# Mutations in an antibody Fv modeled against a cyclophilin-like domain

Target, a cyclophilin-like domain-containing protein from Streptococcus constellatus: MQLTINGQIITVDWADNPTVTALYNQVKNQPIEIKVRDYASMEKVGKLPETLPSSNEQISTDAGDITLYNGRDLAFYYNPNNYSLTPIGKIQGMSKDEIRRLLTSQKEMTVRFSSTD

Starting Fv: VH: DVQLQESGPSLVKPSQTLSLTCSVTGDSVTSNLWSWIRKFPGNRLEYMGYVLFRGGIYYNPSLKSRISITRDTSKNQYYLDLNSVTTEDTATYYCANSNNFYWGQGTLVTVSA VL: DIVLTQSPATLSVTPGNSVSLSCRASQSVQYLLHWYQQKSHESPRLLIKYADELESGIPSRFRGRGRGTRFRLSINSVETEDFGMYFCQQGYDWPFTFGGGTKLEIK

Modelled complex:
Amino acid sequence: MQLTINGQIITVDWADNPTVTALYNQVKNQPIEIKVRDYASMEKVGKLPETLPSSNEQISTDAGDITLYNGRDLAFYYNPNNYSLTPIGKIQGMSKDEIRRLLTSQKEMTVRFSSTD
Amino acid sequence: DVQLQESGPSLVKPSQTLSLTCSVTGDSVTSNLWSWIRKFPGNRLEYMGYVLFRGGIYYNPSLKSRISITRDTSKNQYYLDLNSVTTEDTATYYCANSNNFYWGQGTLVTVSA
Amino acid sequence: DIVLTQSPATLSVTPGNSVSLSCRASQSVQYLLHWYQQKSHESPRLLIKYADELESGIPSRFRGRGRGTRFRLSINSVETEDFGMYFCQQGYDWPFTFGGGTKLEIK
């Protein structure tokens, strides 16, 4: 499964849970593209087109964490958080500062999940 | 309409704990980002800490071992505790909704023997 | 910590004239820069969020611009109600910080 943010390919260490499996199965059939916007100077947030099953854990997030709240609110963190969330993945190959610069480069960004097959 | 109201003592002795309450109406303390900010004499503002609607709590490193922010969802309130205060902690203390950037009225807390 | 430097410290203006207030960041904050007004004995009020987005209920004579390290708040045709303190705040990197303020006063 491939992630792009404003067309840039992002390497992700995907979480191993039923939620990510459900996401992969949807993306296998049709790419998912959503708009995300800043929330509280902590994260970019957008809604998935359809609700996924929740696999909530108490987690401490930081820049690079990707999470799901209530099965539909997708979040890309650029500052720390700690809450009961479903982990989706963690951005790899970028420093915290690079991730923050990426995720604050535009007020509205386009996030796209697609199949690598 | 969101309204925030600070309450607590206006005078605290050095070495004691400063404890303040923010009462929130028109929104839930679990639905937004809630902050404590203080204004010192001379108009310097300091962002003390916040709690995210999802539950994350973050403190300014300058205050780290002295500050505690908690919330009570049943009362729709959140709280500031600042331990071991000195006269340098004399300030007007504000609670704030940081997502919509609204502020309470503020409460002056004087630290004096 | 990101330092925000506001200038001038005090700006005297006759009502009806236009002014511009400056905020400089010690490092880039992208567009995550907000402007507040505080009148005497009142709470701070948000004017502009995310560099250039006018908050609901704020008069259109207020305008924000800038990105990176340099930001300005403009007030076209200052009204008597506009006198008071103006603060910038960055929301880019924790801990969030404020500028030292600009006092807008009647000339």

Binder residues carry the prefix VH or VL and are numbered sequentially along each chain. Residues without a prefix belong to the target. All structures and binding outcomes here are computed, and none comes from an experiment.

The site spans the target segments R37 to K44, Y77 to Y83 and D97 to K107. In the starting model, VH CDR-H2 meets M42, E43 and the stretch from P80 to Y83. VL covers D38, S41, K44, the helix bearing R100 and T104, and the loop leading to K107. Each variant is compared with the baseline, the best design up to that point.

## VH F53Y and VL G91T

VH F53, in CDR-H2, only grazes Y69 and Y83, and VL G91, in CDR-L3, makes little contact with S41. When both mutations are modeled, the complex is stabilized, and this variant becomes the baseline.

VH Y53 rests against Y39 and Y69, while VL T91 contacts S41 and hydrogen-bonds to it. A small hydroxyl-bearing side chain plausibly suits that serine, although either mutation could supply the gain.

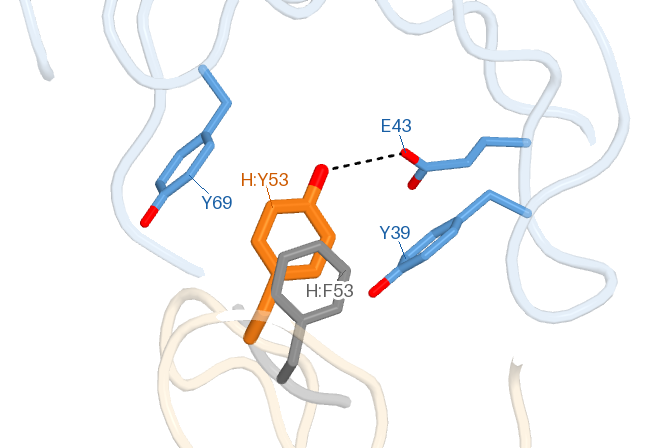
VH F53Y near Y39, E43 and Y69, with the old side chain in gray, the new one in orange and target residues in blue. Here and below, any dashes link polar atoms that lie close in one sampled model; the description keeps to bonds found in a majority of the models.

## VH L33F and VL Y31W

VH L33, in CDR-H1, lies against A40. VL Y31, in CDR-L1, hydrogen-bonds to D38, K44 and the Q106 backbone, and also touches T104 and K107. With both larger rings swapped in, the Fv is a weaker predicted binder, and the baseline stands.

VH F33 still meets A40. VL W31 keeps the packing and bonds to the T104 backbone, but loses the tyrosine's hydrogen bonds. The missing hydroxyl may matter, though its effect cannot be separated from the added bulk in VH.

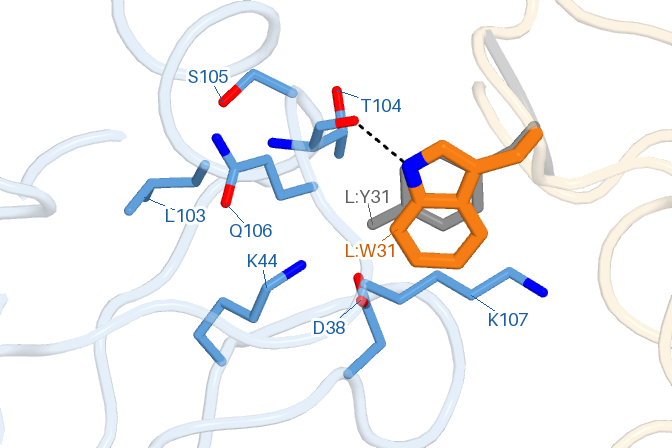
VL Y31W beside D38, K44, T104, Q106 and K107.

## VL Y50E and VL Y92L

VL Y50, in CDR-L2, sits against D38, and VL Y92, in CDR-L3, lies over R100 and T104. The variant is expected to bind less tightly than the baseline and is set aside.

VL L92 retains the tyrosine's partners. VL E50 touches K107 but places a negative charge close to D38. Repulsion is a likely contributor, although the smaller leucine may also carry a cost.

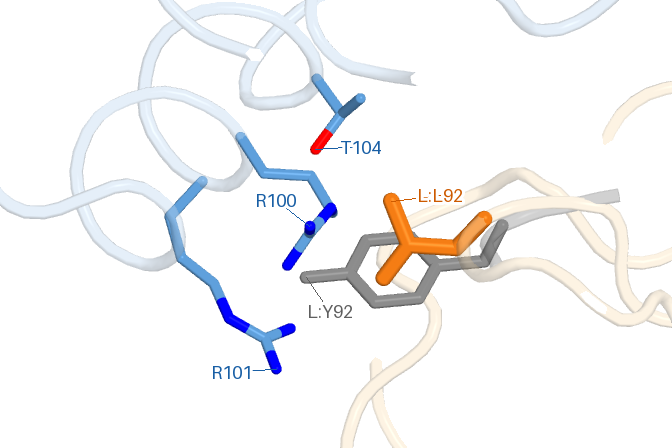
VL Y92L beside R100, R101 and T104.

## VH L52G and VL D93V

VH L52, in CDR-H2, contacts N81 and Y83, while VL D93, in CDR-L3, forms a salt bridge with R100. The calculation points to a possible affinity gain, and both mutations are carried forward.

VH G52 scarcely reaches N81, and VL V93 replaces the salt bridge with packing against R100. Nearby, VH Y50 gains a hydrogen bond to the P80 backbone and VL W94 settles against P80. Removing the leucine may let neighboring residues approach the target, but neither mutation is tested alone.

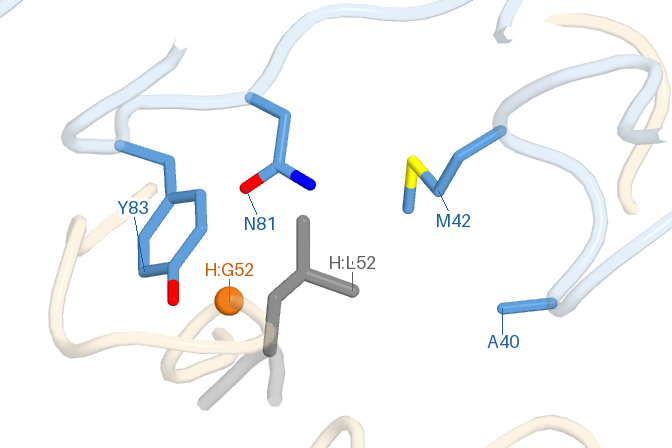
VH L52G near M42, N81 and Y83.

## VL V93Q

VL V93 rests against R100. When glutamine is modeled here, the stability of the complex is essentially unaffected, and valine stays.

VL Q93 makes the same contact, while VH N99 loses a hydrogen bond to the A40 backbone. The position appears to accept either polar or nonpolar packing against the arginine.

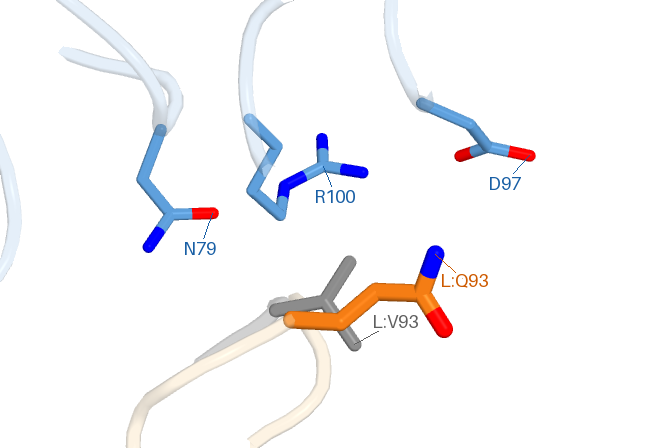
VL V93Q near N79, D97 and R100.

## VH Y53K and VL D52E

VH Y53 contacts Y39, and VL D52, in CDR-L2, pairs with the charge of K107. Swapping in lysine and glutamate leaves predicted binding about level with the baseline, which is retained.

VH K53 only brushes Y39, Y69 and Y83, and VL E52 has no stable partner. The contacts do not explain why these losses are tolerated, though neither interaction seems essential in this baseline.

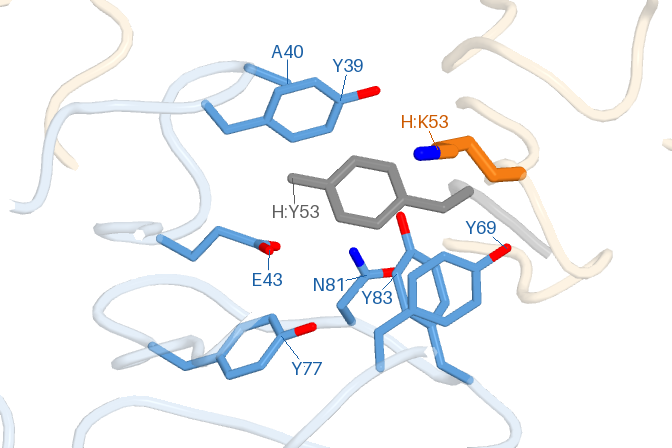
VH Y53K near Y39, E43, Y69 and Y83.

## VH R54G

VH R54, in CDR-H2, pairs with E43 in the starting model but by now leans on Y69 and Y83. With glycine here, the Fv is predicted to bind far more tightly, and this variant becomes the baseline.

VH G54 hydrogen-bonds to N82, backbone to backbone. The backbones of VH Y53 and VH G55 gain bonds to N81 and N82, respectively, and VH Y58 gains one to N82. This single mutation accounts for the improvement, probably because losing the long side chain and gaining flexibility lets the loop lie directly along the target strand.

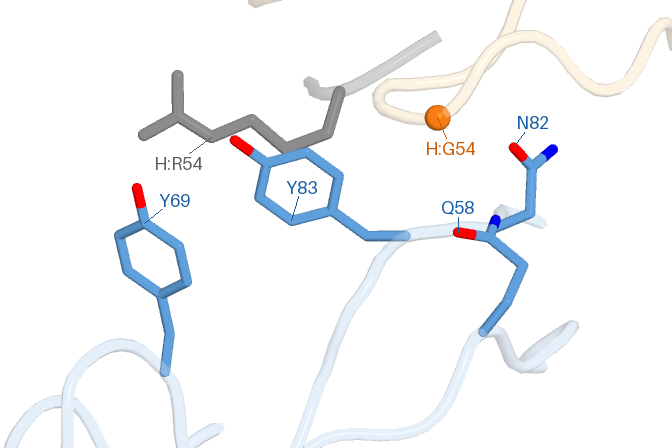
VH R54G near Y69, N82 and Y83.

## VH G56S and VL T91G

VH G56, in CDR-H2, bonds through its backbone to N82. VL T91 bonds to S41 and, through its backbone, to N79. The calculation signals a large possible loss of affinity, and neither mutation is kept.

VH S56 adds contacts with N82, but VH Y53 loses its hold on E43. VL G91 hardly touches S41 or N79, although VL H34 and VL W94 pick up bonds to them. Loss of the threonine, distortion of CDR-H2 or both could be responsible.

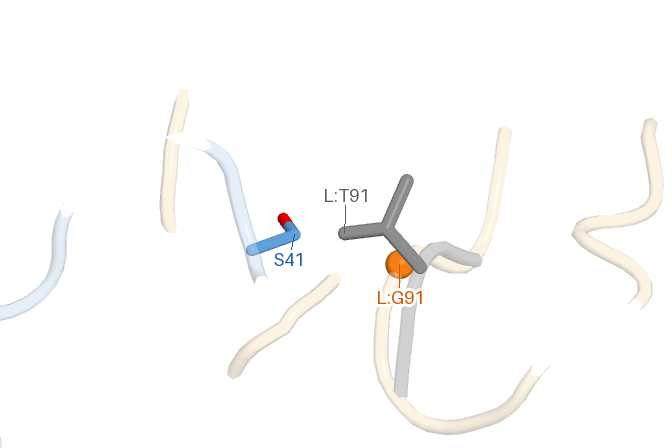
VL T91G beside S41.

## VH L33N and VL Y92D

VH L33 now rests on M42. VL Y92 lies against R100, with backbone hydrogen bonds to N79 and R100. When the pair is modeled, the complex is strongly destabilized, and the baseline stands.

The variant cannot be placed reliably on the target, so no new contacts can be assigned. Both mutations replace a packing side chain with a small polar one, which may leave too little nonpolar surface against M42 and the stem of R100.

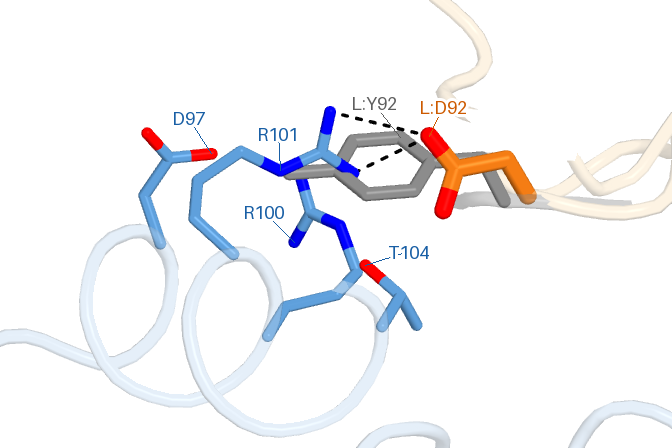
VL Y92D near D97, R100, R101 and T104.

## VL L32Q and VL Y50K

VL L32, in CDR-L1, fits among S41, Y78 and T104. VL Y50 touches D38 and bonds to the S41 backbone. Swapping in glutamine and lysine gives a much weaker predicted binder, which is not retained.

VL Q32 trades its packing for a hydrogen bond to Y78. VL K50 keeps only the backbone bond to K107 and forms no salt bridge with D38. Close fit seems to matter more here than added polarity, though the two effects are not separated.

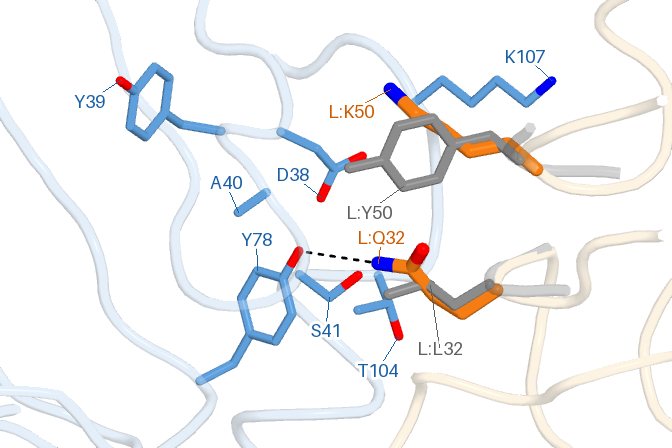
VL L32Q and VL Y50K near D38, S41, Y78, T104 and K107.

## VL Y92F

VL Y92 meets R100 with its ring and bonds to N79 and R100 through its backbone. The phenylalanine variant is expected to bind about as tightly as the baseline, so tyrosine remains.

VL F92 lies against R100 and R101 and preserves the bond to N79. The hydroxyl therefore appears dispensable when the ring is kept.

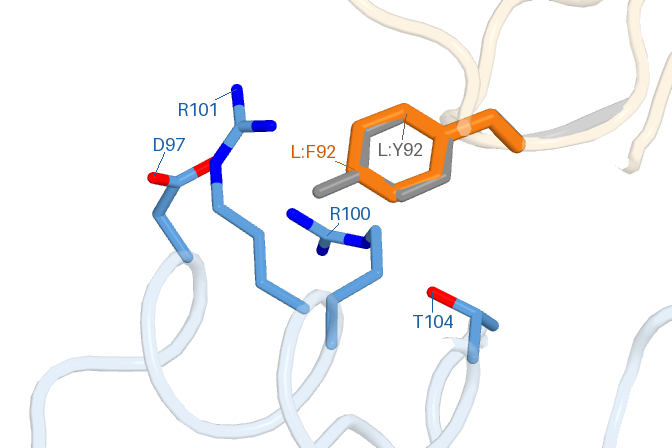
VL Y92F beside R100, R101 and T104.

## VH Y50R and VL Y50F

VH Y50, in CDR-H2, covers M42 and bonds to the P80 backbone. VL Y50 touches D38 and bonds to the S41 backbone. The prediction indicates a possible affinity loss, and both tyrosines stay.

VH R50 keeps the P80 bond but loses M42, while VL F50 keeps D38 but loses the S41 bond. VH Y53 also shifts away from E43 and N81. Each tyrosine seems to combine packing with hydrogen bonding, and each replacement preserves only one role.

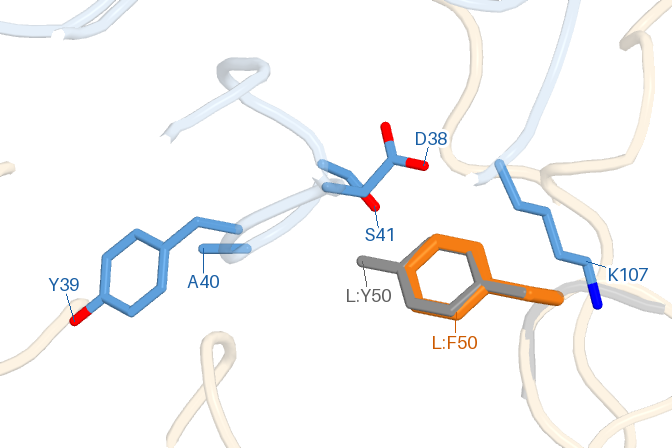
VL Y50F near D38, S41 and K107.

## VH G55S and VL Y31E

VH G55, in CDR-H2, bonds through its backbone to N82, and VL Y31 links D38 and K44 with the segment from T104 to K107. When these mutations are modeled, the complex is greatly destabilized, and the baseline is unchanged.

VH S55 maintains the N82 bond. VL E31 forms a salt bridge with K107 but gives up the tyrosine's other partners. That loss is the more visible explanation, although serine could also strain the VH loop.

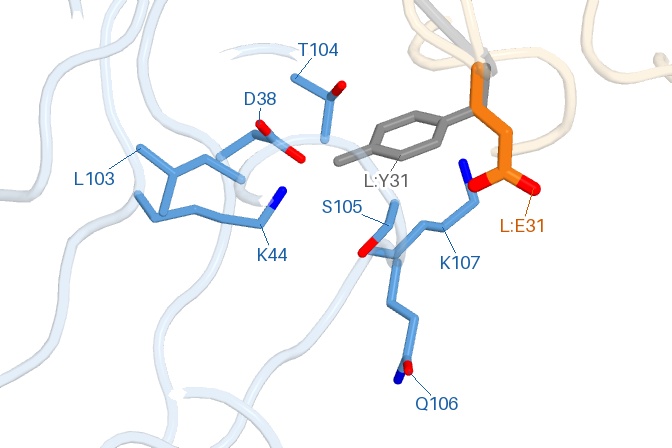
VL Y31E near D38, K44, T104, Q106 and K107.

## VH Y53D and VL F96L

VH Y53 now contacts Y39, E43, N81 and Y83, with hydrogen bonds to E43, N81 and N82. VL F96, in CDR-L3, touches M42 and N79. With both smaller residues swapped in, predicted binding weakens, and the variant is dropped.

VH D53 touches only Y83, and VL L96 has no persistent contact. Either loss could contribute. The earlier tolerance of VH K53 predates VH R54G, when the tyrosine was less engaged.

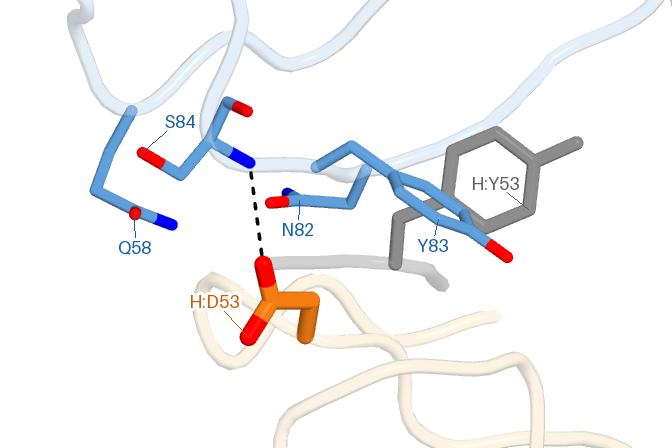
VH Y53D near N82, Y83 and S84, with the old binder superimposed on the new pose.

## VH G52L and VH G56S

VH G52 lies at the edge of contact with N81 and N82, and VH G56 bonds to N82 through its backbone. This variant is expected to bind far less tightly than the baseline, so both glycines stay.

VH L52 meets M42 and N81, and VH S56 bonds to N82 through its side chain. However, VH Y50 loses its bond to P80 and VH Y53 its backbone bond to N81. The added side chains probably disturb the loop's close fit. Both variants containing VH G56S fare much worse, but neither isolates it.

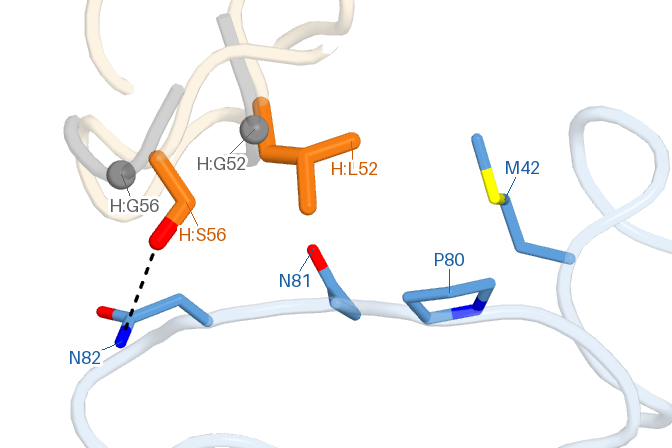
VH G52L and VH G56S near M42, P80, N81 and N82.

## VH L33F

VH L33 rests against M42. For phenylalanine alone, the calculation suggests a possible loss of affinity, and leucine is retained.

VH F33 reaches A40, M42 and N81, yet VH Y53 and VH G54 lose backbone bonds to N81 and N82. The larger ring appears to gain its contacts at the expense of CDR-H2. It may also have contributed to the earlier result with VL Y31W.

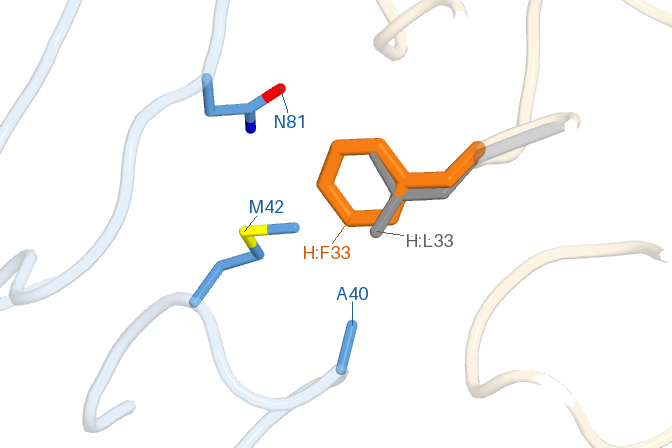
VH L33F beside A40, M42 and N81.

## Final design

The best design carries VH L52G, VH F53Y, VH R54G, VL G91T and VL D93V. It is predicted to bind far better than the starting Fv, with a confidently modeled interface.

Final sequence: VH: DVQLQESGPSLVKPSQTLSLTCSVTGDSVTSNLWSWIRKFPGNRLEYMGYVGYGGGIYYNPSLKSRISITRDTSKNQYYLDLNSVTTEDTATYYCANSNNFYWGQGTLVTVSA VL: DIVLTQSPATLSVTPGNSVSLSCRASQSVQYLLHWYQQKSHESPRLLIKYADELESGIPSRFRGRGRGTRFRLSINSVETEDFGMYFCQQTYVWPFTFGGGTKLEIK

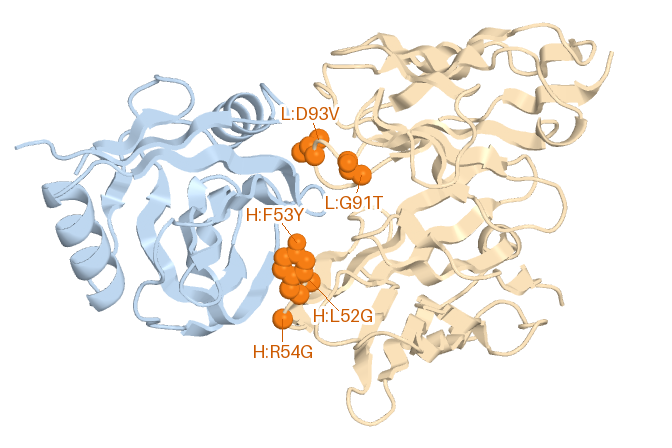
The final complex, with the target in pale blue, the binder in pale orange and side chains that differ from the start as orange spheres.

## What the predictions favor

The predictions favor a glycine-rich CDR-H2 lying along N81 and N82. Glycine at VH 54 has the clearest support, while the case for glycine at VH 52, 55 and 56 rests on paired mutations. VH Y50, VH Y53 and VH Y58 flank this contact, and VH 33 suits a medium-sized hydrophobic residue such as leucine against M42.

In VL, the models favor tyrosines at 31 and 50 for packing and hydrogen bonding around D38, leucine at 32 against Y78 and T104, and threonine at 91 beside S41. Aromatic rings are favored at VL 92 against R100 and at VL 96 against M42. Most of these preferences also come from paired mutations. VL 93 accepts valine or glutamine.

The predictions argue against added bulk in or beside the CDR-H2 glycines, an acidic side chain facing D38, and trading well-packed residues for charged or small polar ones. A new local contact appears to be worth little if it displaces the backbone hydrogen bonds along N81 and N82.